# Mutating an antibody Fv against a bacterial cytoplasmic protein

The target is a bacterial cytoplasmic protein: MGIKELLPIGSVVLLEGGEKKLMIFGIKQTADDVEYDYIGVIYPEGNLGNDQGQFFFQHEDIKEVIFKGYEDDERENFIGRLADFYAKQG

The starting Fv, with VH and VL each numbered sequentially: VH: QVQLQESGPGLVKPSETLSLTCTVSGGSIRYHFWSWVRQPPGKGLEWIGYIFYSGGTYYNPSLKSRLTISVDMSKSQFSLTLSSATAADTAVYYCARIMLEDPGFALDYWGQGTLVTVSS VL: DIVMTQSPLSLPVTPGEPASISCRSSQSLVSSNGFTFLAWYLQKPGQSPQLLIYLASDRASGVPDRFSGSGSGTDFTLKISRVEAEDVGVYYCMQVLTRPETFGQGTRLEIK

Structure prediction before any mutation:
Amino acid sequence: MGIKELLPIGSVVLLEGGEKKLMIFGIKQTADDVEYDYIGVIYPEGNLGNDQGQFFFQHEDIKEVIFKGYEDDERENFIGRLADFYAKQG
Amino acid sequence: QVQLQESGPGLVKPSETLSLTCTVSGGSIRYHFWSWVRQPPGKGLEWIGYIFYSGGTYYNPSLKSRLTISVDMSKSQFSLTLSSATAADTAVYYCARIMLEDPGFALDYWGQGTLVTVSS
Amino acid sequence: DIVMTQSPLSLPVTPGEPASISCRSSQSLVSSNGFTFLAWYLQKPGQSPQLLIYLASDRASGVPDRFSGSGSGTDFTLKISRVEAEDVGVYYCMQVLTRPETFGQGTRLEIK
Repeated sequence: MGIKELLPIGSVVLLEGGEKKLMIFGIKQTADDVEYDYIGVIYPEGNLGNDQGQFFFQHEDIKEVIFKGYEDDERENFIGRLADFYAKQG
Repeated sequence: QVQLQESGPGLVKPSETLSLTCTVSGGSIRYHFWSWVRQPPGKGLEWIGYIFYSGGTYYNPSLKSRLTISVDMSKSQFSLTLSSATAADTAVYYCARIMLEDPGFALDYWGQGTLVTVSS
Repeated sequence: DIVMTQSPLSLPVTPGEPASISCRSSQSLVSSNGFTFLAWYLQKPGQSPQLLIYLASDRASGVPDRFSGSGSGTDFTLKISRVEAEDVGVYYCMQVLTRPETFGQGTRLEIK
């Protein structure tokens, strides 16, 4: 999946097999040497302040996009820089 | 209703790898965190680690260097391996689910437990 | 690691009377958002643990209302208003604020 096709942060999604909505708050995150497309929190509660409240997943885990997050020129510039970074890696 | 069942060898020789599998039935393995907890005979509970169904893992630092937790979604299973077993690893091993429907993050469903003895 | 300390370790009780179990944590279990990440479990003889209380005071589904949890910061209490024979077992508190998650050493409730 291309970097520019990633959902913006603030998107609210349902994952396959899940009934609790998640809100995406980060992209291209690494945990235990595995790179994930997204990191999210439970919706509507958000960050609860405990360690267990972060959910790493891939785009193909998403069953439904409930709300697509905010997009503007600043986001487009960021995602473009990120795409350039990944293109130089290989 | 979700049910969890541990399986694996009850006897492991010292220095060998302890290996267990938890089978999830009556519900989906997707979307949840899946945890391992152990209890040495006559003693208290110790958290081992958990995995999000898509692969993110978190391990107790005391075990991390020997520990792997993995998930096989096609079989509706998650697994535990603990290398270089010693007698201190003798325990009843439980698999459990972390609740997400309420933000408590407690262990709401538990397997029946399986005793693993590390002995020559 | 957050250390969880339970008292008493053994609690003999006459059926029909109240019981109270204490759990103390080495640090506050209150998150920055005001949630208290403390759970209680009962392990009946020969059984797996079962969840009783989460978020310090919320009863899990199917748990009788004679069980109640309370507490502040580092001091927590599980109360049973009227002990029944089926309540026999070992009670554990557990913190789920900070990894690694940790349990108390257990309180054995017995009928005397």

Every structure and binding effect described here is a computed prediction, not a measurement.

## Trial 1: VH L100W and P103L

In CDR-H3, VH Leu100 rests on the target's Phe55 and VH Pro103 on its Leu48. What do larger hydrophobic side chains do here?

Result: Predicted binding is stronger, and both mutations enter the parent sequence. Trp100 reaches target Lys20, Leu22 and Ile42 as well as Phe55, while Leu103 adds Ile42 and Glu45. Together they probably cover this largely nonpolar patch more fully.

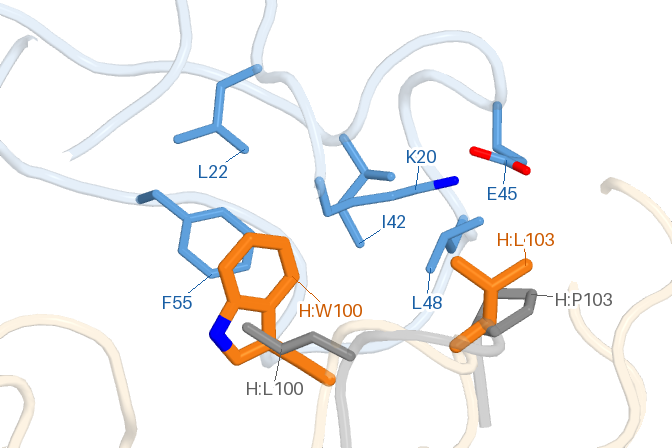
VH L100W and P103L by target Leu22, Ile42, Leu48 and Phe55, with old side chains gray, new ones orange and target residues blue. Throughout, dashed lines are the polar contacts of just the one model drawn; the text counts only contacts that most of the models share.

## Trial 2: VH Y31D and Y53N, VL S31P

VH Tyr31 lies against target Leu15, Gly17 and Gly18 and hydrogen-bonds to the Lys20 backbone. VH Tyr53 bonds to target Asp61, and VL Ser31 to the Leu48 backbone. How does replacing all three fare?

Result: Predicted binding is much weaker, with no reliable placement of the Fv. Losing ring packing and putting aspartate near the target's Glu16 and Glu19 could contribute, but the mutations cannot be separated here.

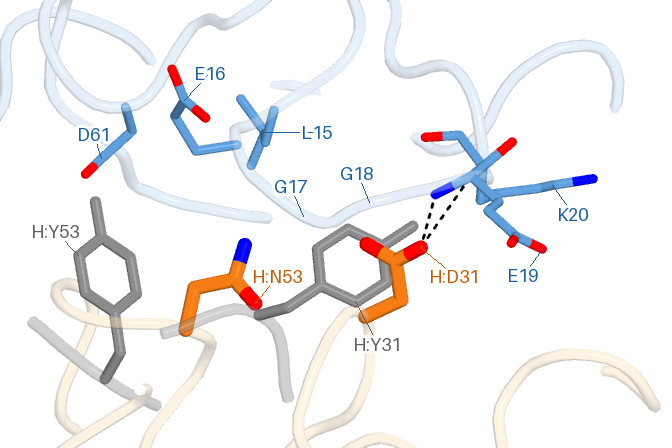
VH Y31D and Y53N with target Leu15, Gly17, Gly18, Lys20 and Asp61.

## Trial 3: VH F105Y

VH Phe105 nestles among target Ile42, Leu48, Asn50, Gln52, Gly53 and Phe55. What does an added hydroxyl change?

Result: The model gives weaker binding. Tyr105 keeps only Asn50 and Gln52, and VH Leu103 loses target Ile42. The site seems too snug or too nonpolar for a hydroxyl.

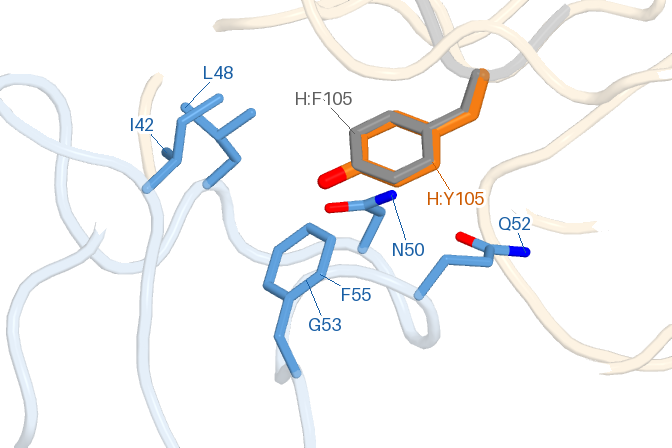
VH F105Y with target Ile42, Leu48, Gln52 and Phe55.

## Trial 4: VL F35Y

VL Phe35, in CDR-L1, leans on target Leu48. How does the same substitution behave on this ring?

Result: Here predicted binding strengthens, and Tyr35 joins the parent sequence. It still packs against Leu48 and finds no new partner, so the contacts leave the gain unexplained.

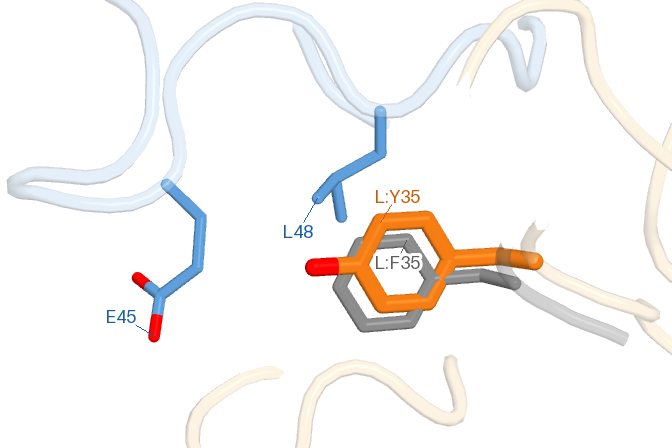
VL F35Y beside target Glu45 and Leu48.

## Trial 5: VH Y58R and VL S31Y

VH Tyr58 only grazes target Asp32, while VL Ser31 bonds to the Leu48 backbone and touches Gly49. What follows from arginine and tyrosine in their places?

Result: Computed binding is far weaker. Arg58 merely brushes target Asp51 and Gln54. Tyr31 bonds to Asn47 and packs on Leu48 and Gly49, but VL Asn33 loses its hold on that loop. The bulky ring may disturb the fit, though either mutation could be responsible.

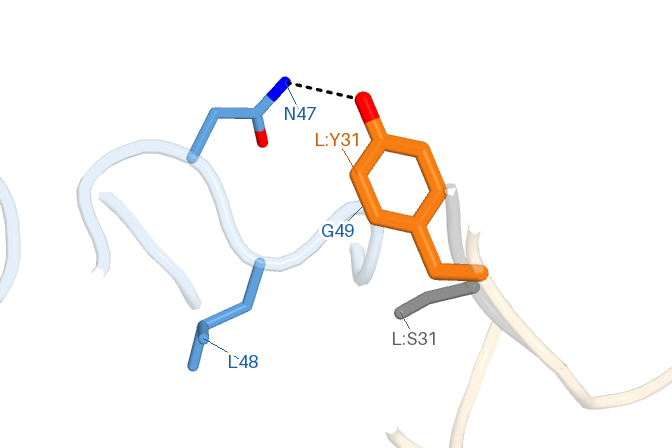
VL S31Y near target Asn47, Leu48 and Gly49, with the old binder laid onto the new pose.

## Trial 6: VH S54Q and L103I

VH Ser54 hydrogen-bonds to the backbone of target Phe56, and VH Leu103 touches Ile42, Glu45 and Leu48. What do a longer polar residue and a leucine isomer bring?

Result: Predicted binding is about the same, so the parent sequence stands. Gln54 bonds to target Asp61 instead, and Ile103 loses Ile42. The gains and losses may cancel.

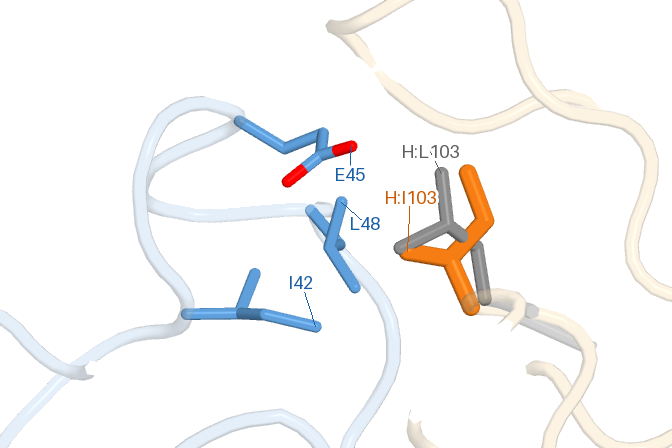
VH L103I with target Ile42, Glu45 and Leu48.

## Trial 7: VL F37N

VL Phe37 packs against target Leu48 and Asn50. How does a small amide compare with the ring?

Result: Binding is predicted to be much weaker, and the complex has no dependable pose. Asparagine probably cannot supply the broad nonpolar face that Leu48 rests on.

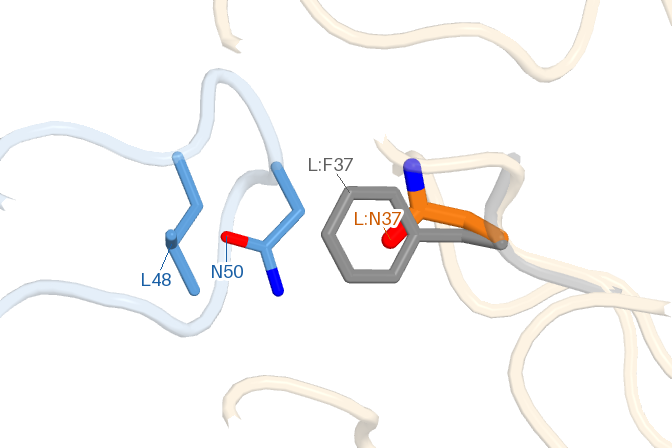
VL F37N near target Leu48 and Asn50, with the variant laid onto the earlier design's pose.

## Trial 8: VL R99A

VL Arg99, in CDR-L3, packs on target Asp51 and hydrogen-bonds to it, partly through its own backbone. What happens when the side chain is cut back?

Result: Predicted binding hardly moves, and the mutation is not kept. Ala99 retains the backbone bond, and VL Thr98 picks up a bond to Asp51. The arginine side chain appears dispensable.

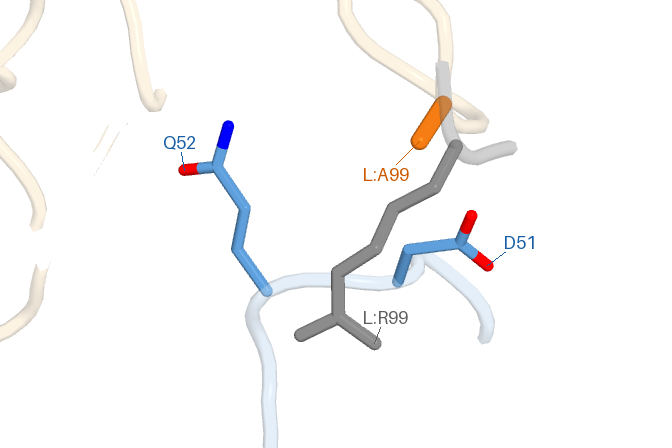
VL R99A beside target Asp51 and Gln52.

## Trial 9: VH W100F and VL Y35R

VH Trp100 spans target Lys20, Leu22, Ile42 and Phe55, and VL Tyr35 touches Leu48. What comes of a smaller ring at one site and a charge at the other?

Result: The prediction is far weaker binding, without a trustworthy pose. Both mutations remove aromatic surface from hydrophobic contacts, so either or both could be the cause.

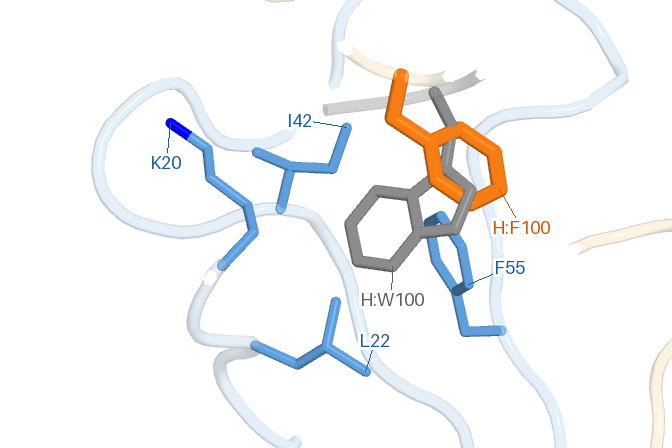
VH W100F near target Lys20, Leu22, Ile42 and Phe55, with the variant laid onto the earlier design's pose.

## Trial 10: VH F105E

The neighbors of VH Phe105 include polar target residues, Asn50 and Gln52, and nonpolar Ile42, Leu48 and Phe55. How does glutamate suit this mixture?

Result: Modelled binding is much weaker, and no pose emerges with confidence. Burying a charge is costly, and the tyrosine result also suggests that this site prefers a wholly nonpolar side chain.

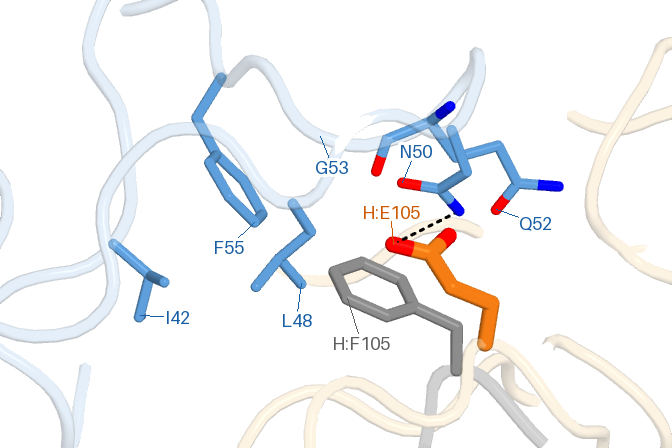
VH F105E with target Ile42, Leu48, Asn50, Gln52 and Phe55.

## Trial 11: VH Y53N

VH Tyr53, in CDR-H2, packs against and hydrogen-bonds to target Asp61. What does Y53N from trial 2 do alone?

Result: Predicted binding is essentially unchanged, and the parent sequence keeps tyrosine. Asn53 scarcely reaches Asp61, and VH Ser54 loses its bond to target Phe56. These contacts seem to contribute little, so Y53N alone is unlikely to explain trial 2.

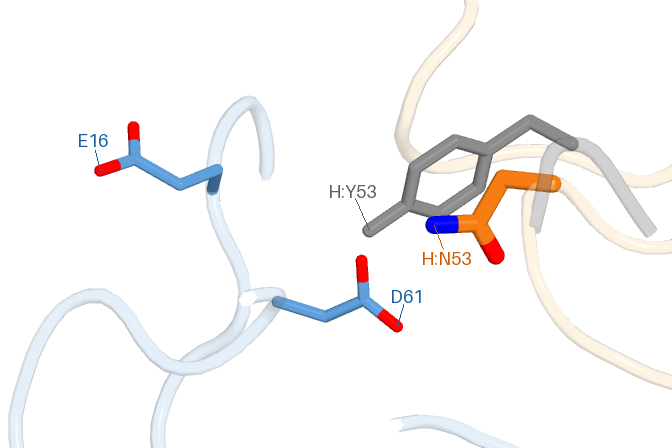
VH Y53N with target Glu16 and Asp61.

## Trial 12: VH W100I and VL R99K

VH Trp100 covers target Lys20, Leu22, Ile42 and Phe55, while VL Arg99 holds Asp51. How do isoleucine and lysine compare?

Result: Much weaker binding is predicted. Ile100 touches only Phe55, whereas Lys99 keeps its packing and backbone bond with Asp51. Since even alanine is tolerated at VL 99, losing the tryptophan is the likelier cause.

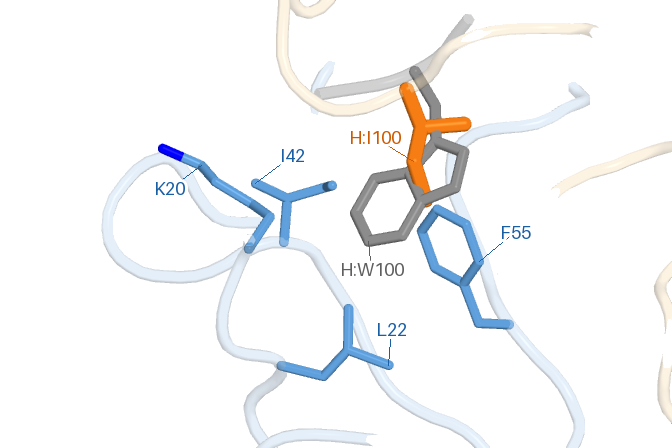
VH W100I with target Lys20, Leu22, Ile42 and Phe55.

## Trial 13: VH G56N

VH Gly56 hydrogen-bonds through its backbone to target Tyr36. What is the effect of giving it a side chain?

Result: Predicted binding grows stronger, and Asn56 is carried forward. The bond survives, and the side chain packs against target Tyr36 and Phe56. Asparagine tolerates many backbone shapes that glycine adopts, which may let it add contact without straining the loop.

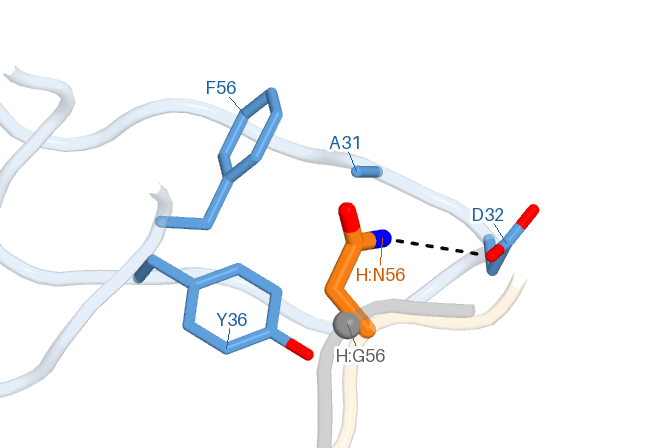
VH G56N with target Asp32, Tyr36 and Phe56.

## Trial 14: VL N33A and V96I

VL Asn33 bonds to the backbone of target Asn47 and touches Leu48. VL Val96 bonds to Gln52 through its own backbone. What does shrinking one and enlarging the other do?

Result: The pair gives stronger predicted binding and enters the parent sequence. Ala33 keeps Leu48 but loses the hydrogen bond, and Ile96 retains the bond to Gln52. No new contact accounts for the improvement, and neither mutation can be credited alone.

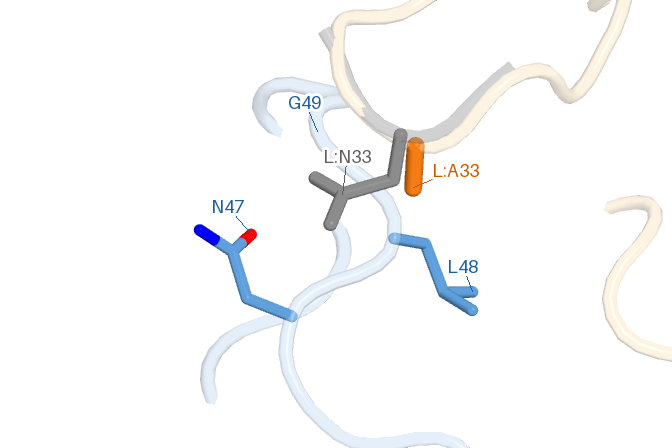
VL N33A with target Asn47, Leu48 and Gly49.

## Trial 15: VH R30H and VL Y35R

VH Arg30 packs on target Glu16 and forms a salt bridge with Asp61, while VL Tyr35 lies on Leu48. What if histidine and arginine take over?

Result: Predicted binding becomes far weaker. His30 keeps Glu16 but loses the salt bridge, and VH Tyr53 also leaves Asp61. Arg35 still touches Leu48. The lost charge pair may matter, but Y35R also appears in trial 9, which makes it suspect too.

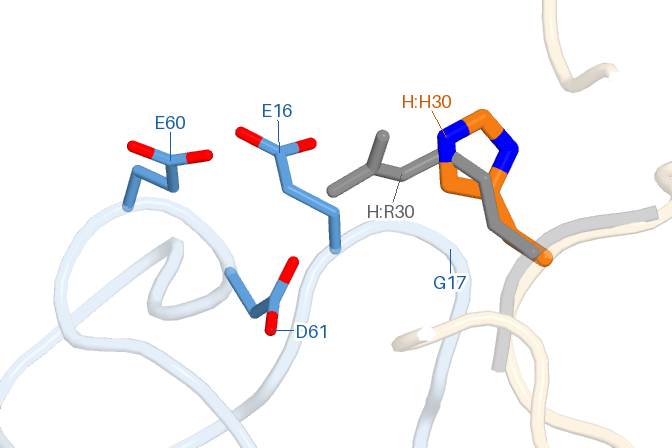
VH R30H with target Glu16, Glu60 and Asp61.

## Trial 16: VL T98R, R99L and E101K

VL Thr98 skims target Asp51 and Gln52, VL Arg99 bonds to Asp51, and VL Glu101 bonds to Gln52. What does rearranging the charges of CDR-L3 do?

Result: Binding is computed to be stronger, and all three mutations are kept. Arg98 forms a salt bridge with Asp51, Leu99 preserves the packing and backbone bond there, and Lys101 still bonds to Gln52. VH Phe33 and Ile98 now touch Gln52 too. A more positive loop plausibly suits Asp51, although individual contributions are unresolved.

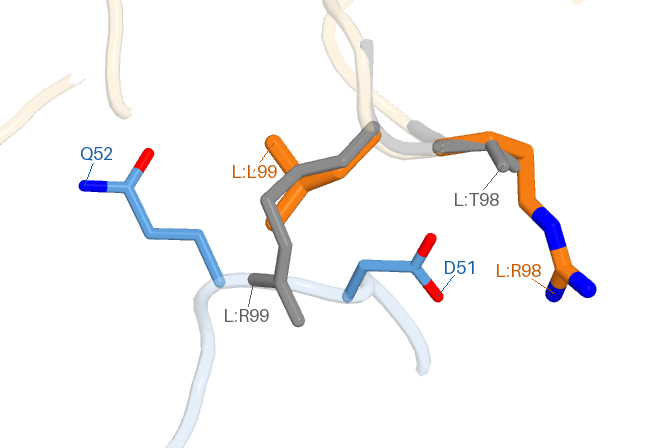
VL T98R and R99L beside target Asp51 and Gln52.

## Trial 17: VH Y50D and VL S31P

VH Tyr50 packs on target Gln52, and VL Ser31 bonds to the Leu48 backbone and touches Gly49. How do aspartate and proline fare?

Result: There is little change in predicted binding, and the parent sequence stays. Asp50 hydrogen-bonds to Gln52, perhaps offsetting the lost packing, while Pro31 keeps only Gly49. With S31P tolerated here and Y53N in trial 11, suspicion for trial 2 falls on VH Y31D, though the backgrounds differ.

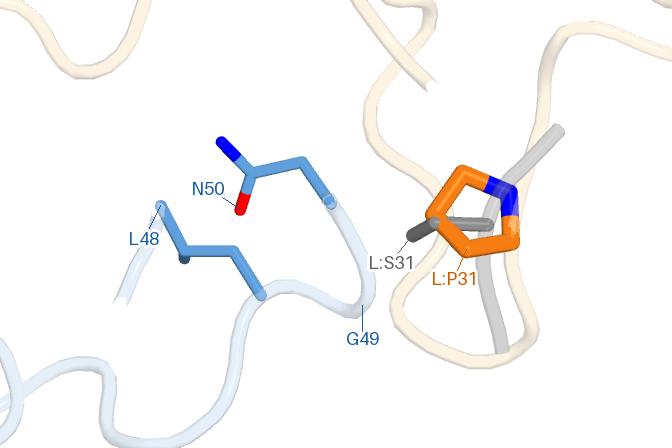
VL S31P with target Leu48, Gly49 and Asn50.

## Trial 18: VH Y31R and Y50G, VL L97T

VH Tyr31 covers target Leu15, Gly17 and Gly18 and bonds to the Glu19 and Lys20 backbone. VH Tyr50 touches Gln52, and VL Leu97 packs on Asn50 and pairs backbones with Asp51. What happens when all three change?

Result: Predicted binding is much weaker, and the mutations are dropped. Arg31 just grazes Glu19, Gly50 makes no lasting contact, and Thr97 keeps only the backbone bond. Packing lost at all three sites probably contributes.

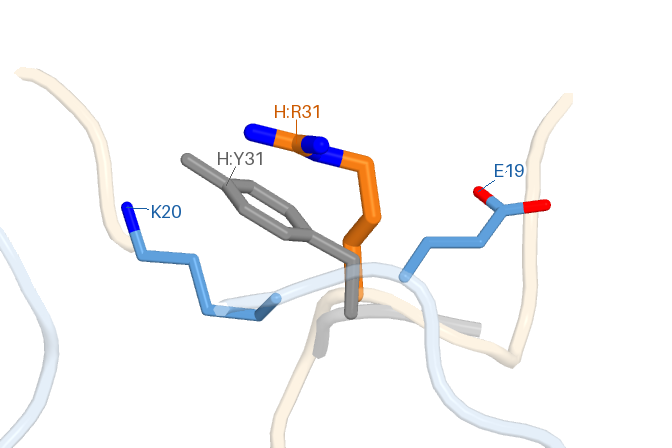
VH Y31R near target Glu19 and Lys20, with the old binder laid onto the new pose.

## What this target wants from a binder

The best design comes from trial 16, with far stronger predicted binding than the start. It carries VH G56N, L100W and P103L, and VL N33A, F35Y, V96I, T98R, R99L and E101K.

Its sequence is: VH: QVQLQESGPGLVKPSETLSLTCTVSGGSIRYHFWSWVRQPPGKGLEWIGYIFYSGNTYYNPSLKSRLTISVDMSKSQFSLTLSSATAADTAVYYCARIMWEDLGFALDYWGQGTLVTVSS VL: DIVMTQSPLSLPVTPGEPASISCRSSQSLVSSAGYTFLAWYLQKPGQSPQLLIYLASDRASGVPDRFSGSGSGTDFTLKISRVEAEDVGVYYCMQILRLPKTFGQGTRLEIK

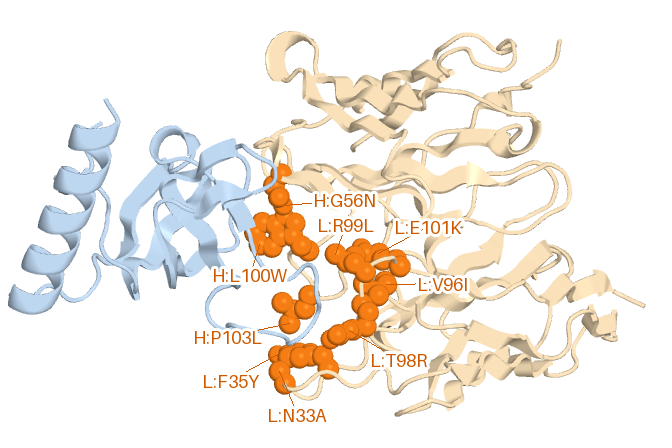
The final complex, with the target pale blue, the binder pale orange and side chains that differ from the start as orange spheres.

The predictions favor a hydrophobic CDR-H3 over the target's Leu22, Ile42, Leu48 and Phe55: tryptophan at VH 100, a branched aliphatic residue at VH 103 and phenylalanine at VH 105. They also favor aromatic rings against target Leu48, from VL Tyr35 and Phe37.

Around this core, the preferred design has VH Asn56 by target Tyr36 and Phe56, and a positive CDR-L3 that keeps its backbone bonds to Asp51. VH Tyr31 on the target's Leu15 to Lys20 stretch and VH Arg30 by Asp61 look worth keeping, although they were changed only in combinations. VH 53 and VL 99 are more forgiving.

The predictions argue against a hydroxyl or negative charge at VH 105 and a small polar residue at VL 37. Less directly, they discourage shrinking VH Trp100 or placing a charge at VH 31 or VL 35.